# Fitting a Helical Binder to a Greasy Strip Among Positive Charges

How does a small protein hold a surface that is oily in the middle and positively charged around it? The target is lysozyme from the fungus *Ophiocordyceps australis*. The site offers valine, leucine and proline side chains, with lysines and arginines close by and exposed backbone between them. A binder needs greasy side chains that fit the strip, polar ones that satisfy the backbone, and charges that suit a basic neighbourhood.

Every structure and every outcome below is computed; nothing has been measured in a lab.

The target sequence: MGTCAVLRRVLMSSFLSRLVAQDCIATATGSGVTINANEYGAIVSWAFNVGCPAARSSTLIRRLNRDESPQTVISEELPKWNKGNGKVLPGLVRRRRAEVELAEKPTSDPGLPAAGC

The starting binder: SIEKLSPEEIARIIAYAYETGRGNISFMNKVLKRIPEEKKDEVIERLKAYRDASDDEEIKDDLSDVIYALED

Predicted complex (target, then binder):
């Protein structure tokens, strides 16, 4: 079978939610978007944390889809996502900073376009 | 509806959401607005207990943010 369908019989775990975030980013980005594994990991972590509807409708994704530099987009857009319940949350500030730092680490490993299974 | 639940039930729902990967900022924003003011202190207390009992550092961090968001 050559499909990338991930079937989880075990089911209602945080692993499944991470797969949802990966699928969210892969489907929200256009086929021309190319990012490395560290950039992809940062964006997936962010999408998991903010939720797919918010991630899909974000300026971050729109800028990627306009072929803006992934490094510029990530470093500028991620820090904006630091609020919950109307307040800047210290854990979100730390999380966004760590995600930007991950994205900034060089790698030749690809993130998008997603490899086939 | 959240308004009718005990503080224990509210804290359990929140902790379970994060433990199962359903907790996120959208969930936080929807749920925390609906917690009655008179129940907030006990909900916070119960969430601290869930955080302190967890072995998962990501869940502990998430619950700390929820607690911070509830505290004024």
């Amino acid at each position: 079978m050559g499909t990338c369908a991930v079937l989880r019989r075990v089911l209602m775990s945080s692993f499944l939610s991470r797969l949802v975030a990966q699928d969210c980013i892969a489907t929200a980005t256009g086929s021309g978007v190319t990012i490395n594994a560290n950039e992809y990991g940062a964006i997936v972590s962010w999408a998991f944390n903010v939720g797919c509807p918010a991630a899909r409708s974000s300026t971050l994704i729109r800028r990627l889809n306009r072929d803006e530099s992934p490094q510029t987009v990530i470093s500028e857009e991620l820090p904006k996502w630091n609020k919950g319940n109307g307040k800047v949350l210290p854990g979100l500030v730390r999380r966004r900073r760590a995600e930007v730092e991950l994205a900034e680490k060089p790698t030749s490993d690809p993130g998008l376009p997603a490899a086939g299974c | 509806s959240i308004e009718k639940l005990s503080p224990e039930e509210i804290a359990r729902i929140i902790a379970y959401a994060y433990e199962t990967g359903r907790g996120n900022i959208s969930f936080m924003n929807k749920v925390l607005k609906r917690i009655p003011e008179e129940k907030k202190d006990e909900v916070i207390e119960r969430l601290k207990a869930y955080r302190d009992a967890s072995d998962d550092e990501e869940i502990k961090d998430d619950l700390s943010d929820v607690i911070y968001a509830l505290e004024d």

In the starting model, two binder helices do most of the work. Helix 2 places Ile25 on the target's Asn49, Val50 and Leu92, Met28 on Gly84 and Leu89, and Leu32 on Asn85. Helix 4 sets Tyr68 and Ala69 against the target's Leu89, while its acids face Arg18 and Arg95. Each mutant below is compared with the incumbent, the best design so far.

## K33S

Binder residue Lys33, on helix 2, becomes serine. Does the mutant become less sticky toward the target? No, it is predicted to be about equally sticky, so the incumbent keeps Lys33.

Lys33 only grazes the target's Asn85, and Ser33 does the same. Losing a long, charged side chain probably costs little where it was hardly used.

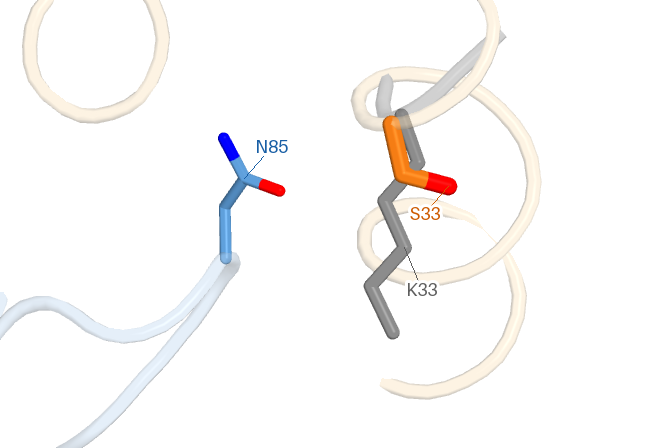
K33S beside the target's Asn85, with the old side chain in gray, the new one in orange and the target in blue. Here and below, any dashes link polar atoms that lie close in one sampled model; a bond that most other predictions lack is treated as absent in the text.

## I25K + Y68F

Here Ile25 on helix 2 becomes lysine and Tyr68 on helix 4 becomes phenylalanine. Better, worse or a tie? Worse, by a large predicted margin, and neither change is kept.

Ile25 sits on the target's Asn49, Val50 and Leu92; Tyr68 covers Leu89 and Pro90. The mutant has no reliable modelled placement, so its new contacts can't be read. A likely problem is lysine's charge, which suits neither a greasy contact nor a basic neighbourhood, but the pair doesn't show which change did the harm.

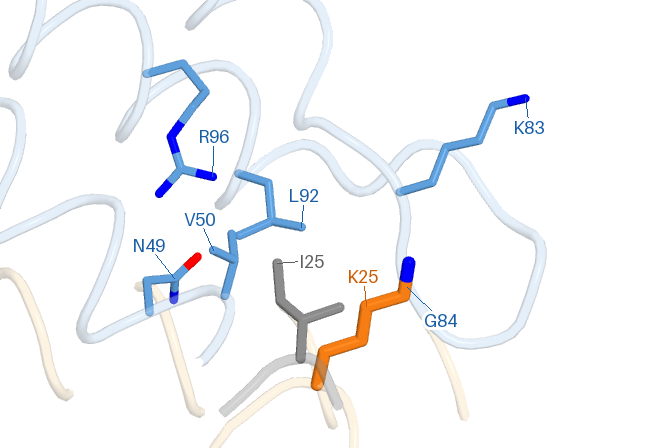
I25K with the target's Asn49, Val50, Lys83, Gly84, Leu92 and Arg96.

## T20H + G21S + I25K + N29Q

Four changes now run from the end of helix 1 through the following loop into helix 2. Should this mutant bind worse than the incumbent? Yes, far worse, according to the prediction, and the incumbent stands.

Before the change, Gly21's backbone hydrogen-bonds to the target's Ser17, and Asn29's side chain hydrogen-bonds to the backbone of Asn85. Thr20 merely skims the target. No trustworthy arrangement replaces these contacts. I25K is present again, and its charge may again be at fault, though the other three changes could contribute.

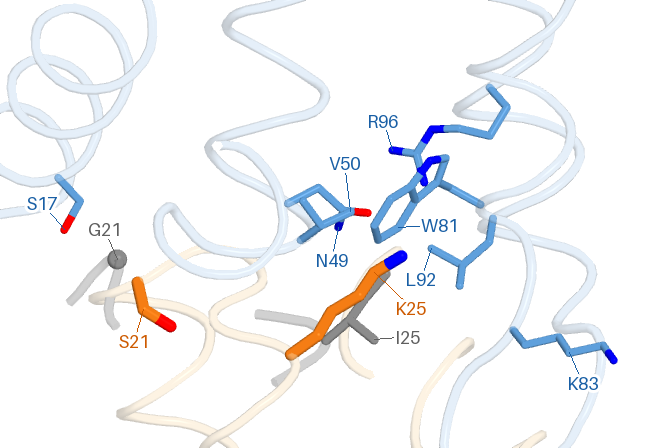
I25K and G21S laid onto the earlier design's pose, with the target's Ser17, Asn49, Val50, Trp81, Lys83, Leu92 and Arg96.

## A69W

Ala69, on helix 4, becomes tryptophan. Is the binder less sticky now? Yes, much less sticky by prediction, and Ala69 stays.

Alanine rests directly on the target's Leu89. Tryptophan is also nonpolar, so greasiness alone isn't the issue; its bulk probably is. With this single change, the model loses its settled view of the complex.

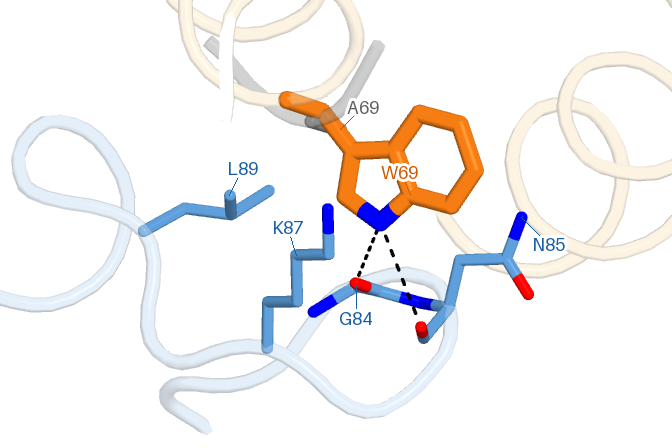
A69W with the target's Gly84, Asn85, Lys87 and Leu89.

## L5S + G21D + R22V + S26E

Two of these changes, G21D and R22V, sit in the loop before helix 2; S26E is on helix 2, and L5S is in a loop away from the target. Better, worse or a tie? Better, the prediction says, and all four changes are carried forward.

Asp21 gives up the backbone hydrogen bond to the target's Ser17 but now lies against Phe48. Binder Asn24 gains a hydrogen bond to Phe48's backbone, while Glu58 loses its salt bridge with Arg18. Glu26 lightly meets Asn49, Val50 and Gly51; Ser5 and Val22 have no steady contact. Replacing a positive charge and adding two negative ones may suit this basic surface, but the group can't be divided into individual credits.

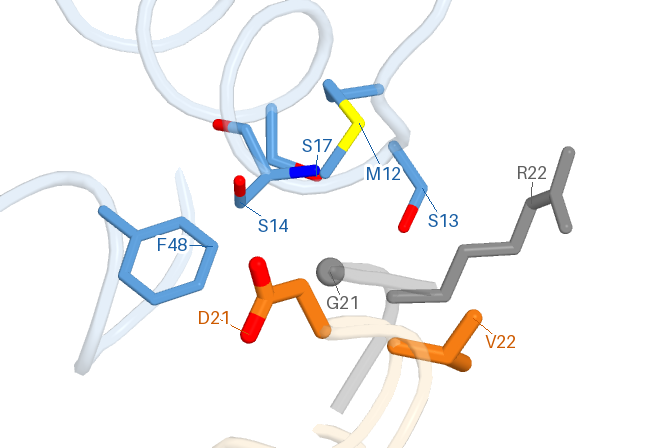
G21D and R22V with the target's Met12, Ser13, Ser14, Ser17 and Phe48.

## L32G

Leu32, on helix 2, becomes glycine. Should the mutant bind worse than the incumbent? Yes, far worse as modelled, so leucine remains.

Leu32 lies against the target's Asn85, and glycine leaves only a faint touch there. Asp21's backbone recovers a hydrogen bond to Ser17, yet that doesn't compensate. The simplest inference is that this position needs a side chain with some size.

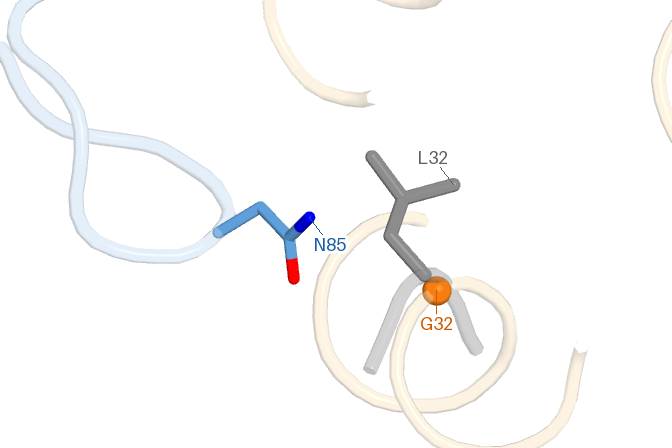
L32G beside the target's Asn85.

## Y16T + I59V

Tyr16 on helix 1 becomes threonine, and Ile59 on helix 4 becomes valine. Does the binder become less sticky? No, it is predicted to become stickier, and both changes join the incumbent.

Neither residue has a steady target contact before or after. The interface therefore doesn't explain the gain, and the two changes can't be ranked against each other. It is a useful reminder that residues away from the contact surface can still matter to a prediction.

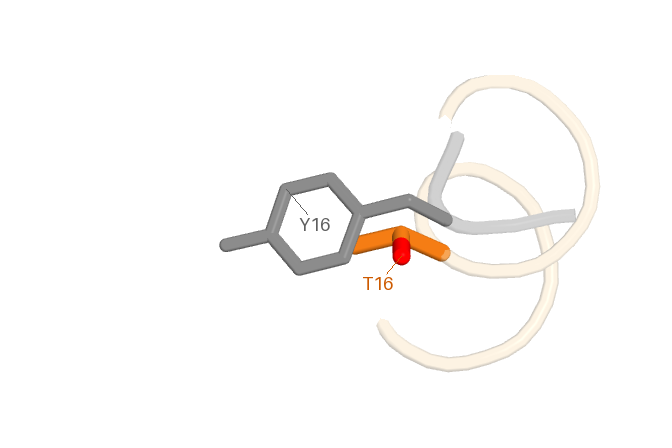
Y16T, with no target residue close enough to be drawn.

## Y68E

Tyr68, on helix 4, becomes glutamate, this time alone. Better, worse or a tie? Worse, in the model's view, though not drastically so, and tyrosine stays.

The backbone of residue 68 keeps its hydrogen bond to the target's Lys87, and Glu68 still rests on Leu89. What disappears is the contact with Pro90. Binder Ala69 now packs against Leu89, but this doesn't make up the difference. An aromatic ring probably suits the leucine and proline better than a charged chain does, even with a lysine nearby.

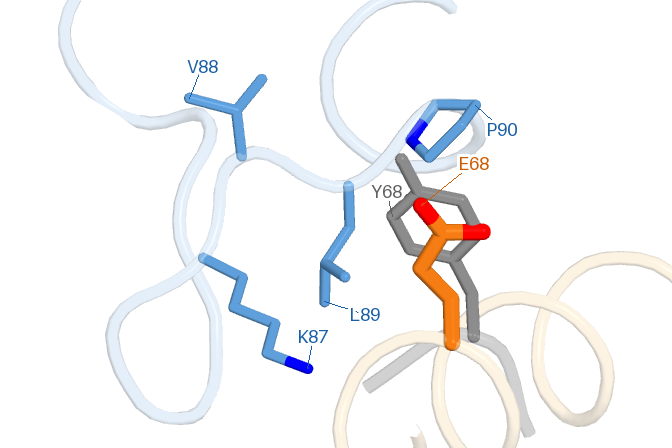
Y68E with the target's Lys87, Val88, Leu89 and Pro90.

## D65E

Asp65, on helix 4, becomes glutamate: the same charge on a slightly longer chain. Should it bind worse than the incumbent? Yes, far worse by prediction, so aspartate stays.

Asp65 touches the target's Leu89 and Gly91 and hydrogen-bonds to the backbone of Gly91 and Leu92. Glu65 keeps the packing but loses the bond to Leu92. Elsewhere, Glu58 loses its salt bridge with Arg95, while Ala69 and Glu26 gain contacts. Since the charge is unchanged, the extra length is the likelier problem.

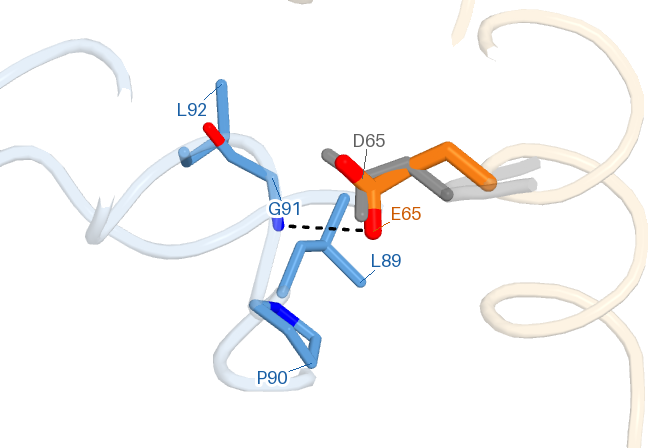
D65E with the target's Leu89, Pro90, Gly91 and Leu92.

## D65N

At the same position, aspartate becomes asparagine: nearly the same size, but without the charge. Is the binder less sticky? No, stickier, the model expects, and Asn65 is carried forward.

The contacts make this a puzzle. Asn65 keeps its packing on the target's Gly91 but loses both backbone hydrogen bonds and the touch on Leu89. Asn24 also loses its contacts with Phe48 and Asn49. In return, Asp21 reaches Ser17, Glu58 regains Arg18, and Ala69 packs on Leu89. Whether those gains account for the improvement isn't clear from the contacts.

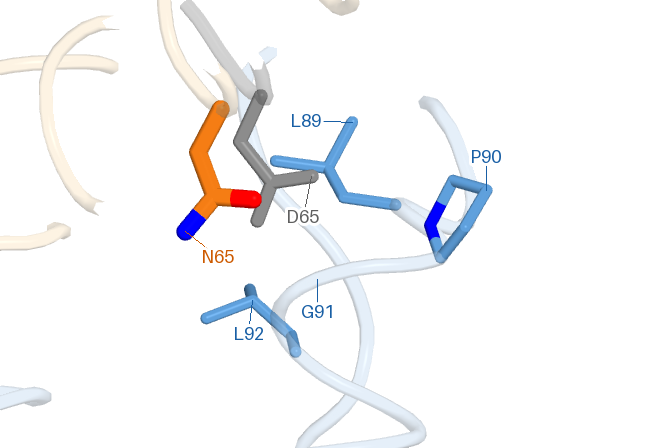
D65N with the target's Leu89, Pro90, Gly91 and Leu92.

## T20K + L32F + N65F + A69G

These changes touch the end of helix 1, helix 2 and two positions on helix 4. Better, worse or a tie? Worse, and by a wide predicted margin; none is kept.

In the incumbent, Leu32 meets the target's Asn85, Asn65 meets Gly91 and Ala69 meets Leu89, while Thr20 just brushes Ser17. The mutant gives no dependable pose to compare. Two bulky phenylalanines may crowd the close-fitting helices, but the combination hides which change matters most.

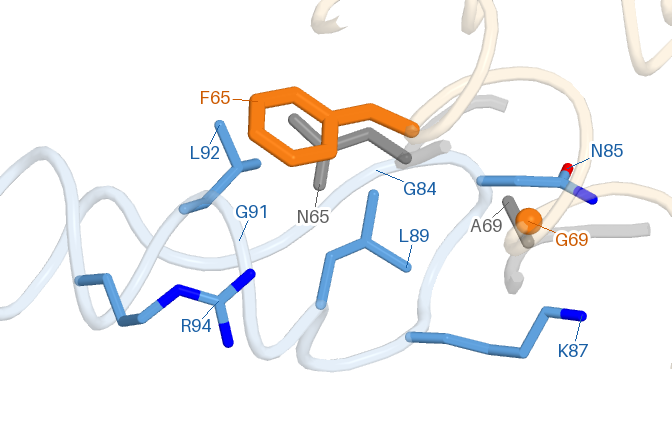
N65F and A69G with the target's Gly84, Asn85, Lys87, Leu89, Gly91, Leu92 and Arg94.

## L32Q + K33I + Y68K + A69D

Now Leu32 and Lys33 on helix 2 change together with Tyr68 and Ala69 on helix 4. Should this mutant bind worse? Yes, far worse in the prediction, and the incumbent is unchanged.

Leu32, Tyr68 and Ala69 together cover the target's Asn85, Lys87, Leu89 and Pro90. All three become polar or charged, probably a poor match for the greasy part of that surface. The model can't place the result firmly, so the blame remains shared.

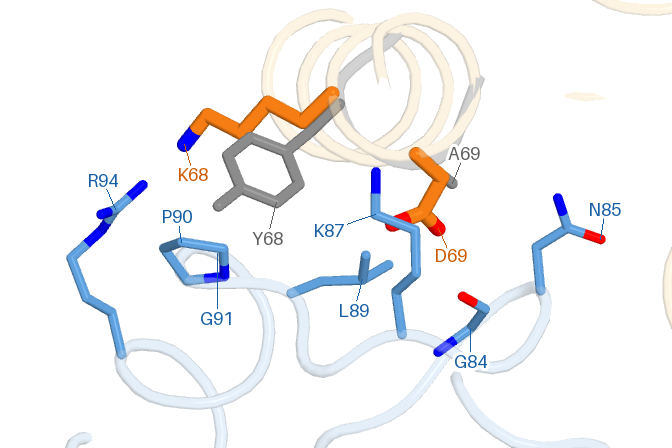
A69D and Y68K laid onto the earlier design's pose, with the target's Gly84, Asn85, Lys87, Leu89, Pro90, Gly91 and Arg94.

## E58D

Glu58, on helix 4, becomes aspartate, keeping its charge on a shorter chain. Does the binder become less sticky? No, it is predicted to be about equally sticky, and the incumbent keeps glutamate.

Glu58 forms salt bridges with the target's Arg18 and Arg95; Asp58 has no steady contact at all. The shorter chain probably falls short of both. That the prediction barely moves suggests these visible salt bridges contribute less than they appear to.

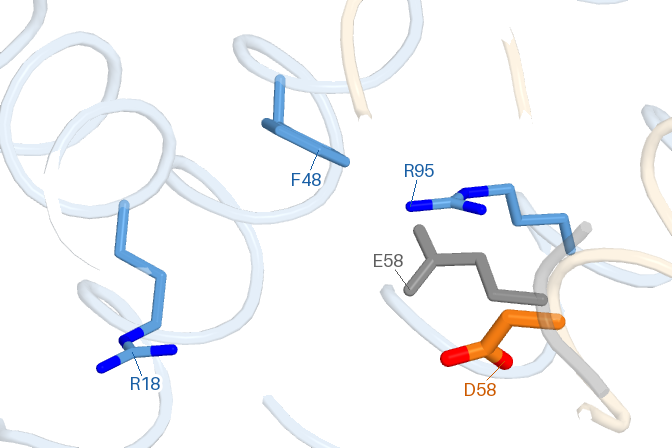
E58D with the target's Arg18, Phe48 and Arg95.

## I25L + A69K

Ile25 becomes leucine on helix 2, and Ala69 becomes lysine on helix 4. Better, worse or a tie? Worse, far worse as computed, and neither change is kept.

Ile25 holds the target's Asn49, Val50 and Leu92, while Ala69 sits on Leu89. No secure new placement emerges. I25L is a mild swap between greasy side chains; A69K brings length and charge to a tight spot, making it the likelier culprit, though this pair alone can't settle the matter.

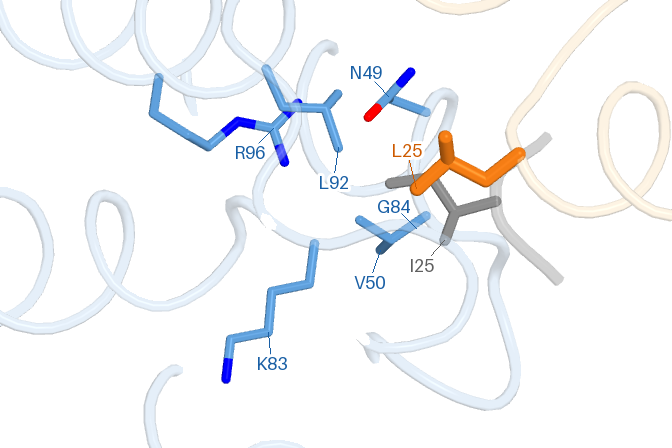
I25L with the target's Asn49, Val50, Lys83, Gly84, Leu92 and Arg96.

## I25V + E42K + D62N + E71S

This mutant trims Ile25 and alters Glu42 on helix 3, Asp62 on helix 4 and Glu71 in the final loop. Should it bind worse than the incumbent? No, about the same, by prediction, so the incumbent stays.

Val25 keeps the backbone hydrogen bond to the target's Asn49 and the packing on Asn49 and Val50, losing only Leu92. Residue 71 still bonds to Lys87 through its backbone, residue 62 still grazes Asn49, and residue 42 touches nothing. Glu58 loses Arg18. Valine probably works because it remains greasy and compact, although opposing effects within the group could cancel.

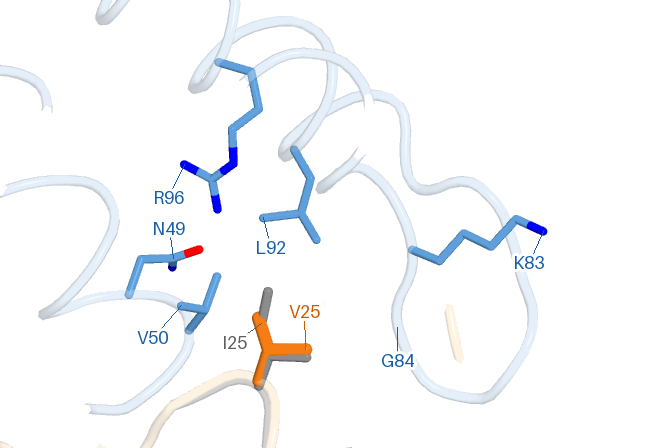
I25V with the target's Asn49, Val50, Lys83, Gly84, Leu92 and Arg96.

## T20Y + D21T + E58N + D62N

Thr20 and Asp21 change near the start of the interface, along with Glu58 and Asp62 on helix 4. Is the binder less sticky? Yes, far less sticky in the prediction, and all four changes are dropped.

Asp21 packs on the target's Ser14, Ser17 and Phe48 and hydrogen-bonds to Ser17; Glu58 pairs with Arg18 and Arg95. The mutant's own contacts can't be trusted. Removing three negative charges beside a basic surface may hurt, but the bulky Tyr20 could matter too.

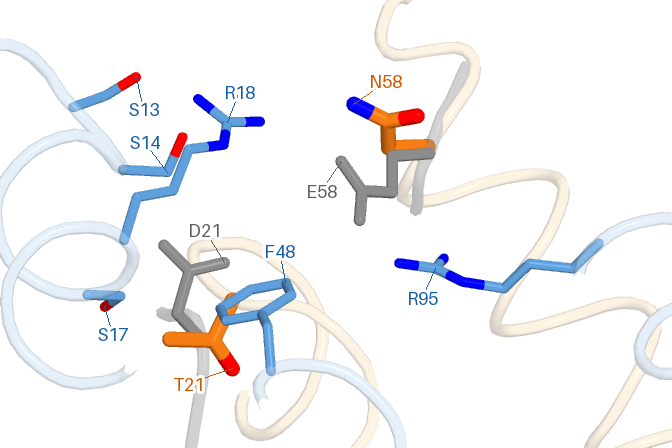
D21T and E58N laid onto the earlier design's pose, with the target's Ser13, Ser14, Ser17, Arg18, Phe48 and Arg95.

## A69K

Here is the lysine change at Ala69 without its earlier partner. Better, worse or a tie? Worse, again by a large predicted margin, and alanine stays.

The contact at stake is Ala69 on the target's Leu89, and the model finds no convincing substitute for it. A69K is therefore enough by itself to spoil the prediction, probably because a long, charged chain doesn't suit this close greasy contact. I25L remains untested alone.

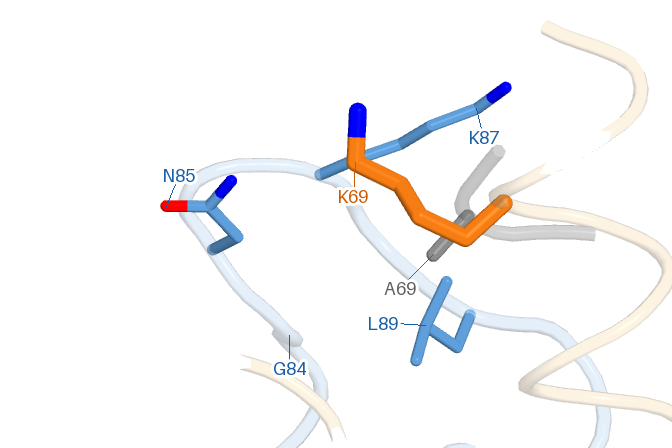
A69K with the target's Gly84, Asn85, Lys87 and Leu89.

## M28Y + L32M + E58D + Y68F

Met28 and Leu32 change on helix 2, Glu58 and Tyr68 on helix 4. Should the mutant bind worse than the incumbent? Yes, far worse, the model predicts, and nothing is carried forward.

Met28 normally packs on the target's Gly84 and Leu89, Leu32 on Asn85, and Tyr68 on Lys87, Leu89 and Pro90. The new arrangement is unresolved. E58D made little difference alone, so suspicion falls on the other three; Tyr28's added bulk is one possibility.

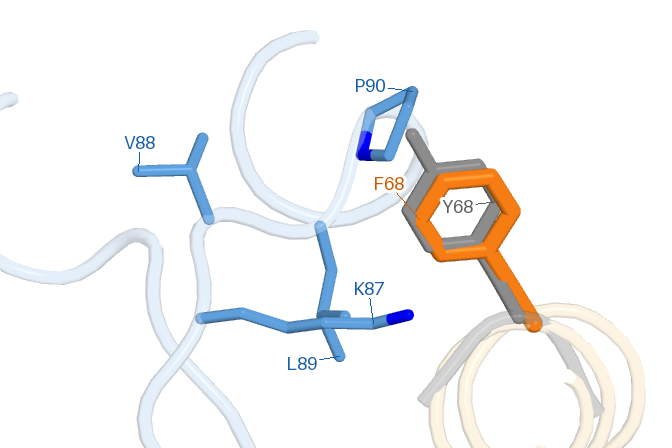
Y68F with the target's Lys87, Val88, Leu89 and Pro90.

## D21E

Asp21, in the loop before helix 2, becomes glutamate. Does the binder become less sticky? No, about equally sticky by prediction, and the incumbent keeps aspartate.

Glu21 retains the hydrogen bond to the target's Ser17 and the packing on Phe48, then adds a backbone hydrogen bond to Ser17 and a salt bridge with Arg18. It loses the packing on Ser14 and Ser17. The longer acid probably reaches the arginine more easily, but extra listed contacts don't guarantee a better prediction.

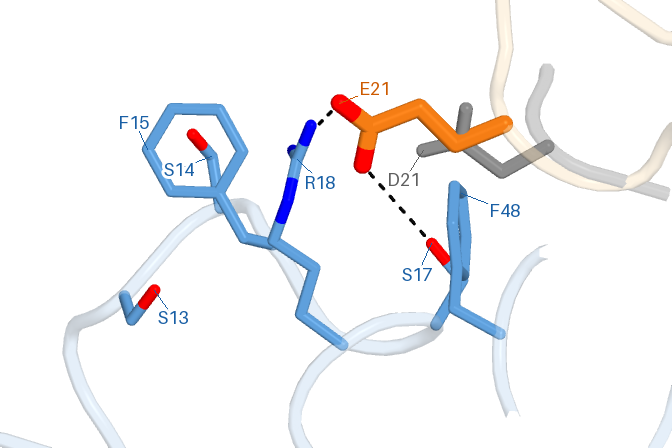
D21E with the target's Ser13, Ser14, Phe15, Ser17, Arg18 and Phe48.

## The design that remains

The overall best design carries L5S + Y16T + G21D + R22V + S26E + I59V + D65N and is predicted to bind far better than the start.

The final binder: SIEKSSPEEIARIIATAYETDVGNIEFMNKVLKRIPEEKKDEVIERLKAYRDASDDEEVKDDLSNVIYALED

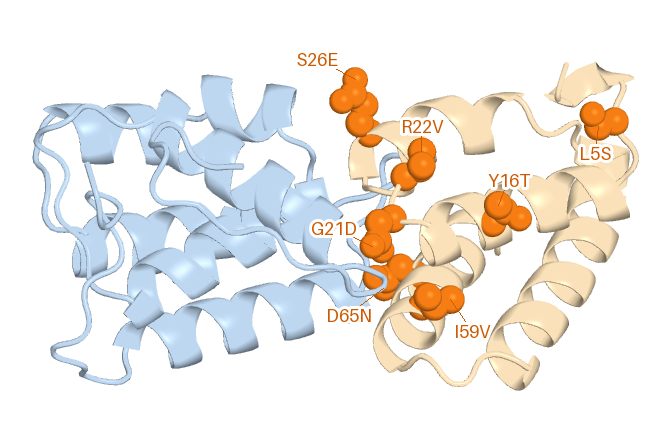
The whole final complex, with the target in pale blue, the binder in pale orange and the side chains that differ from the start as orange spheres.

## What this target wants from a binder

The predictions favor a compact, greasy core. Position 69 needs something small and nonpolar: alanine works, while tryptophan and lysine each fail alone. Position 25 favors isoleucine, with valine tolerated in a group; avoid lysine there, remembering that it was only tried in combinations. Position 32 needs more than glycine, and leucine is the safest choice. Tyrosine suits position 68 better than glutamate; phenylalanine is unresolved, having appeared only in failed groups. Met28 and Asn29 are also worth keeping, though neither was tested alone.

At position 65, asparagine is favored over aspartate, and the longer glutamate is best avoided. In the loop, an acid at position 21 suits the surroundings, with aspartate and glutamate roughly equal. Glu58's salt bridges look dispensable, since aspartate does about as well without them.

So fit the greasy strip first, place negative charge at its edges, and be wary of bulk or positive charge in the core. Don't judge a design by counting contacts: some predicted gains came without any clear explanation at the interface.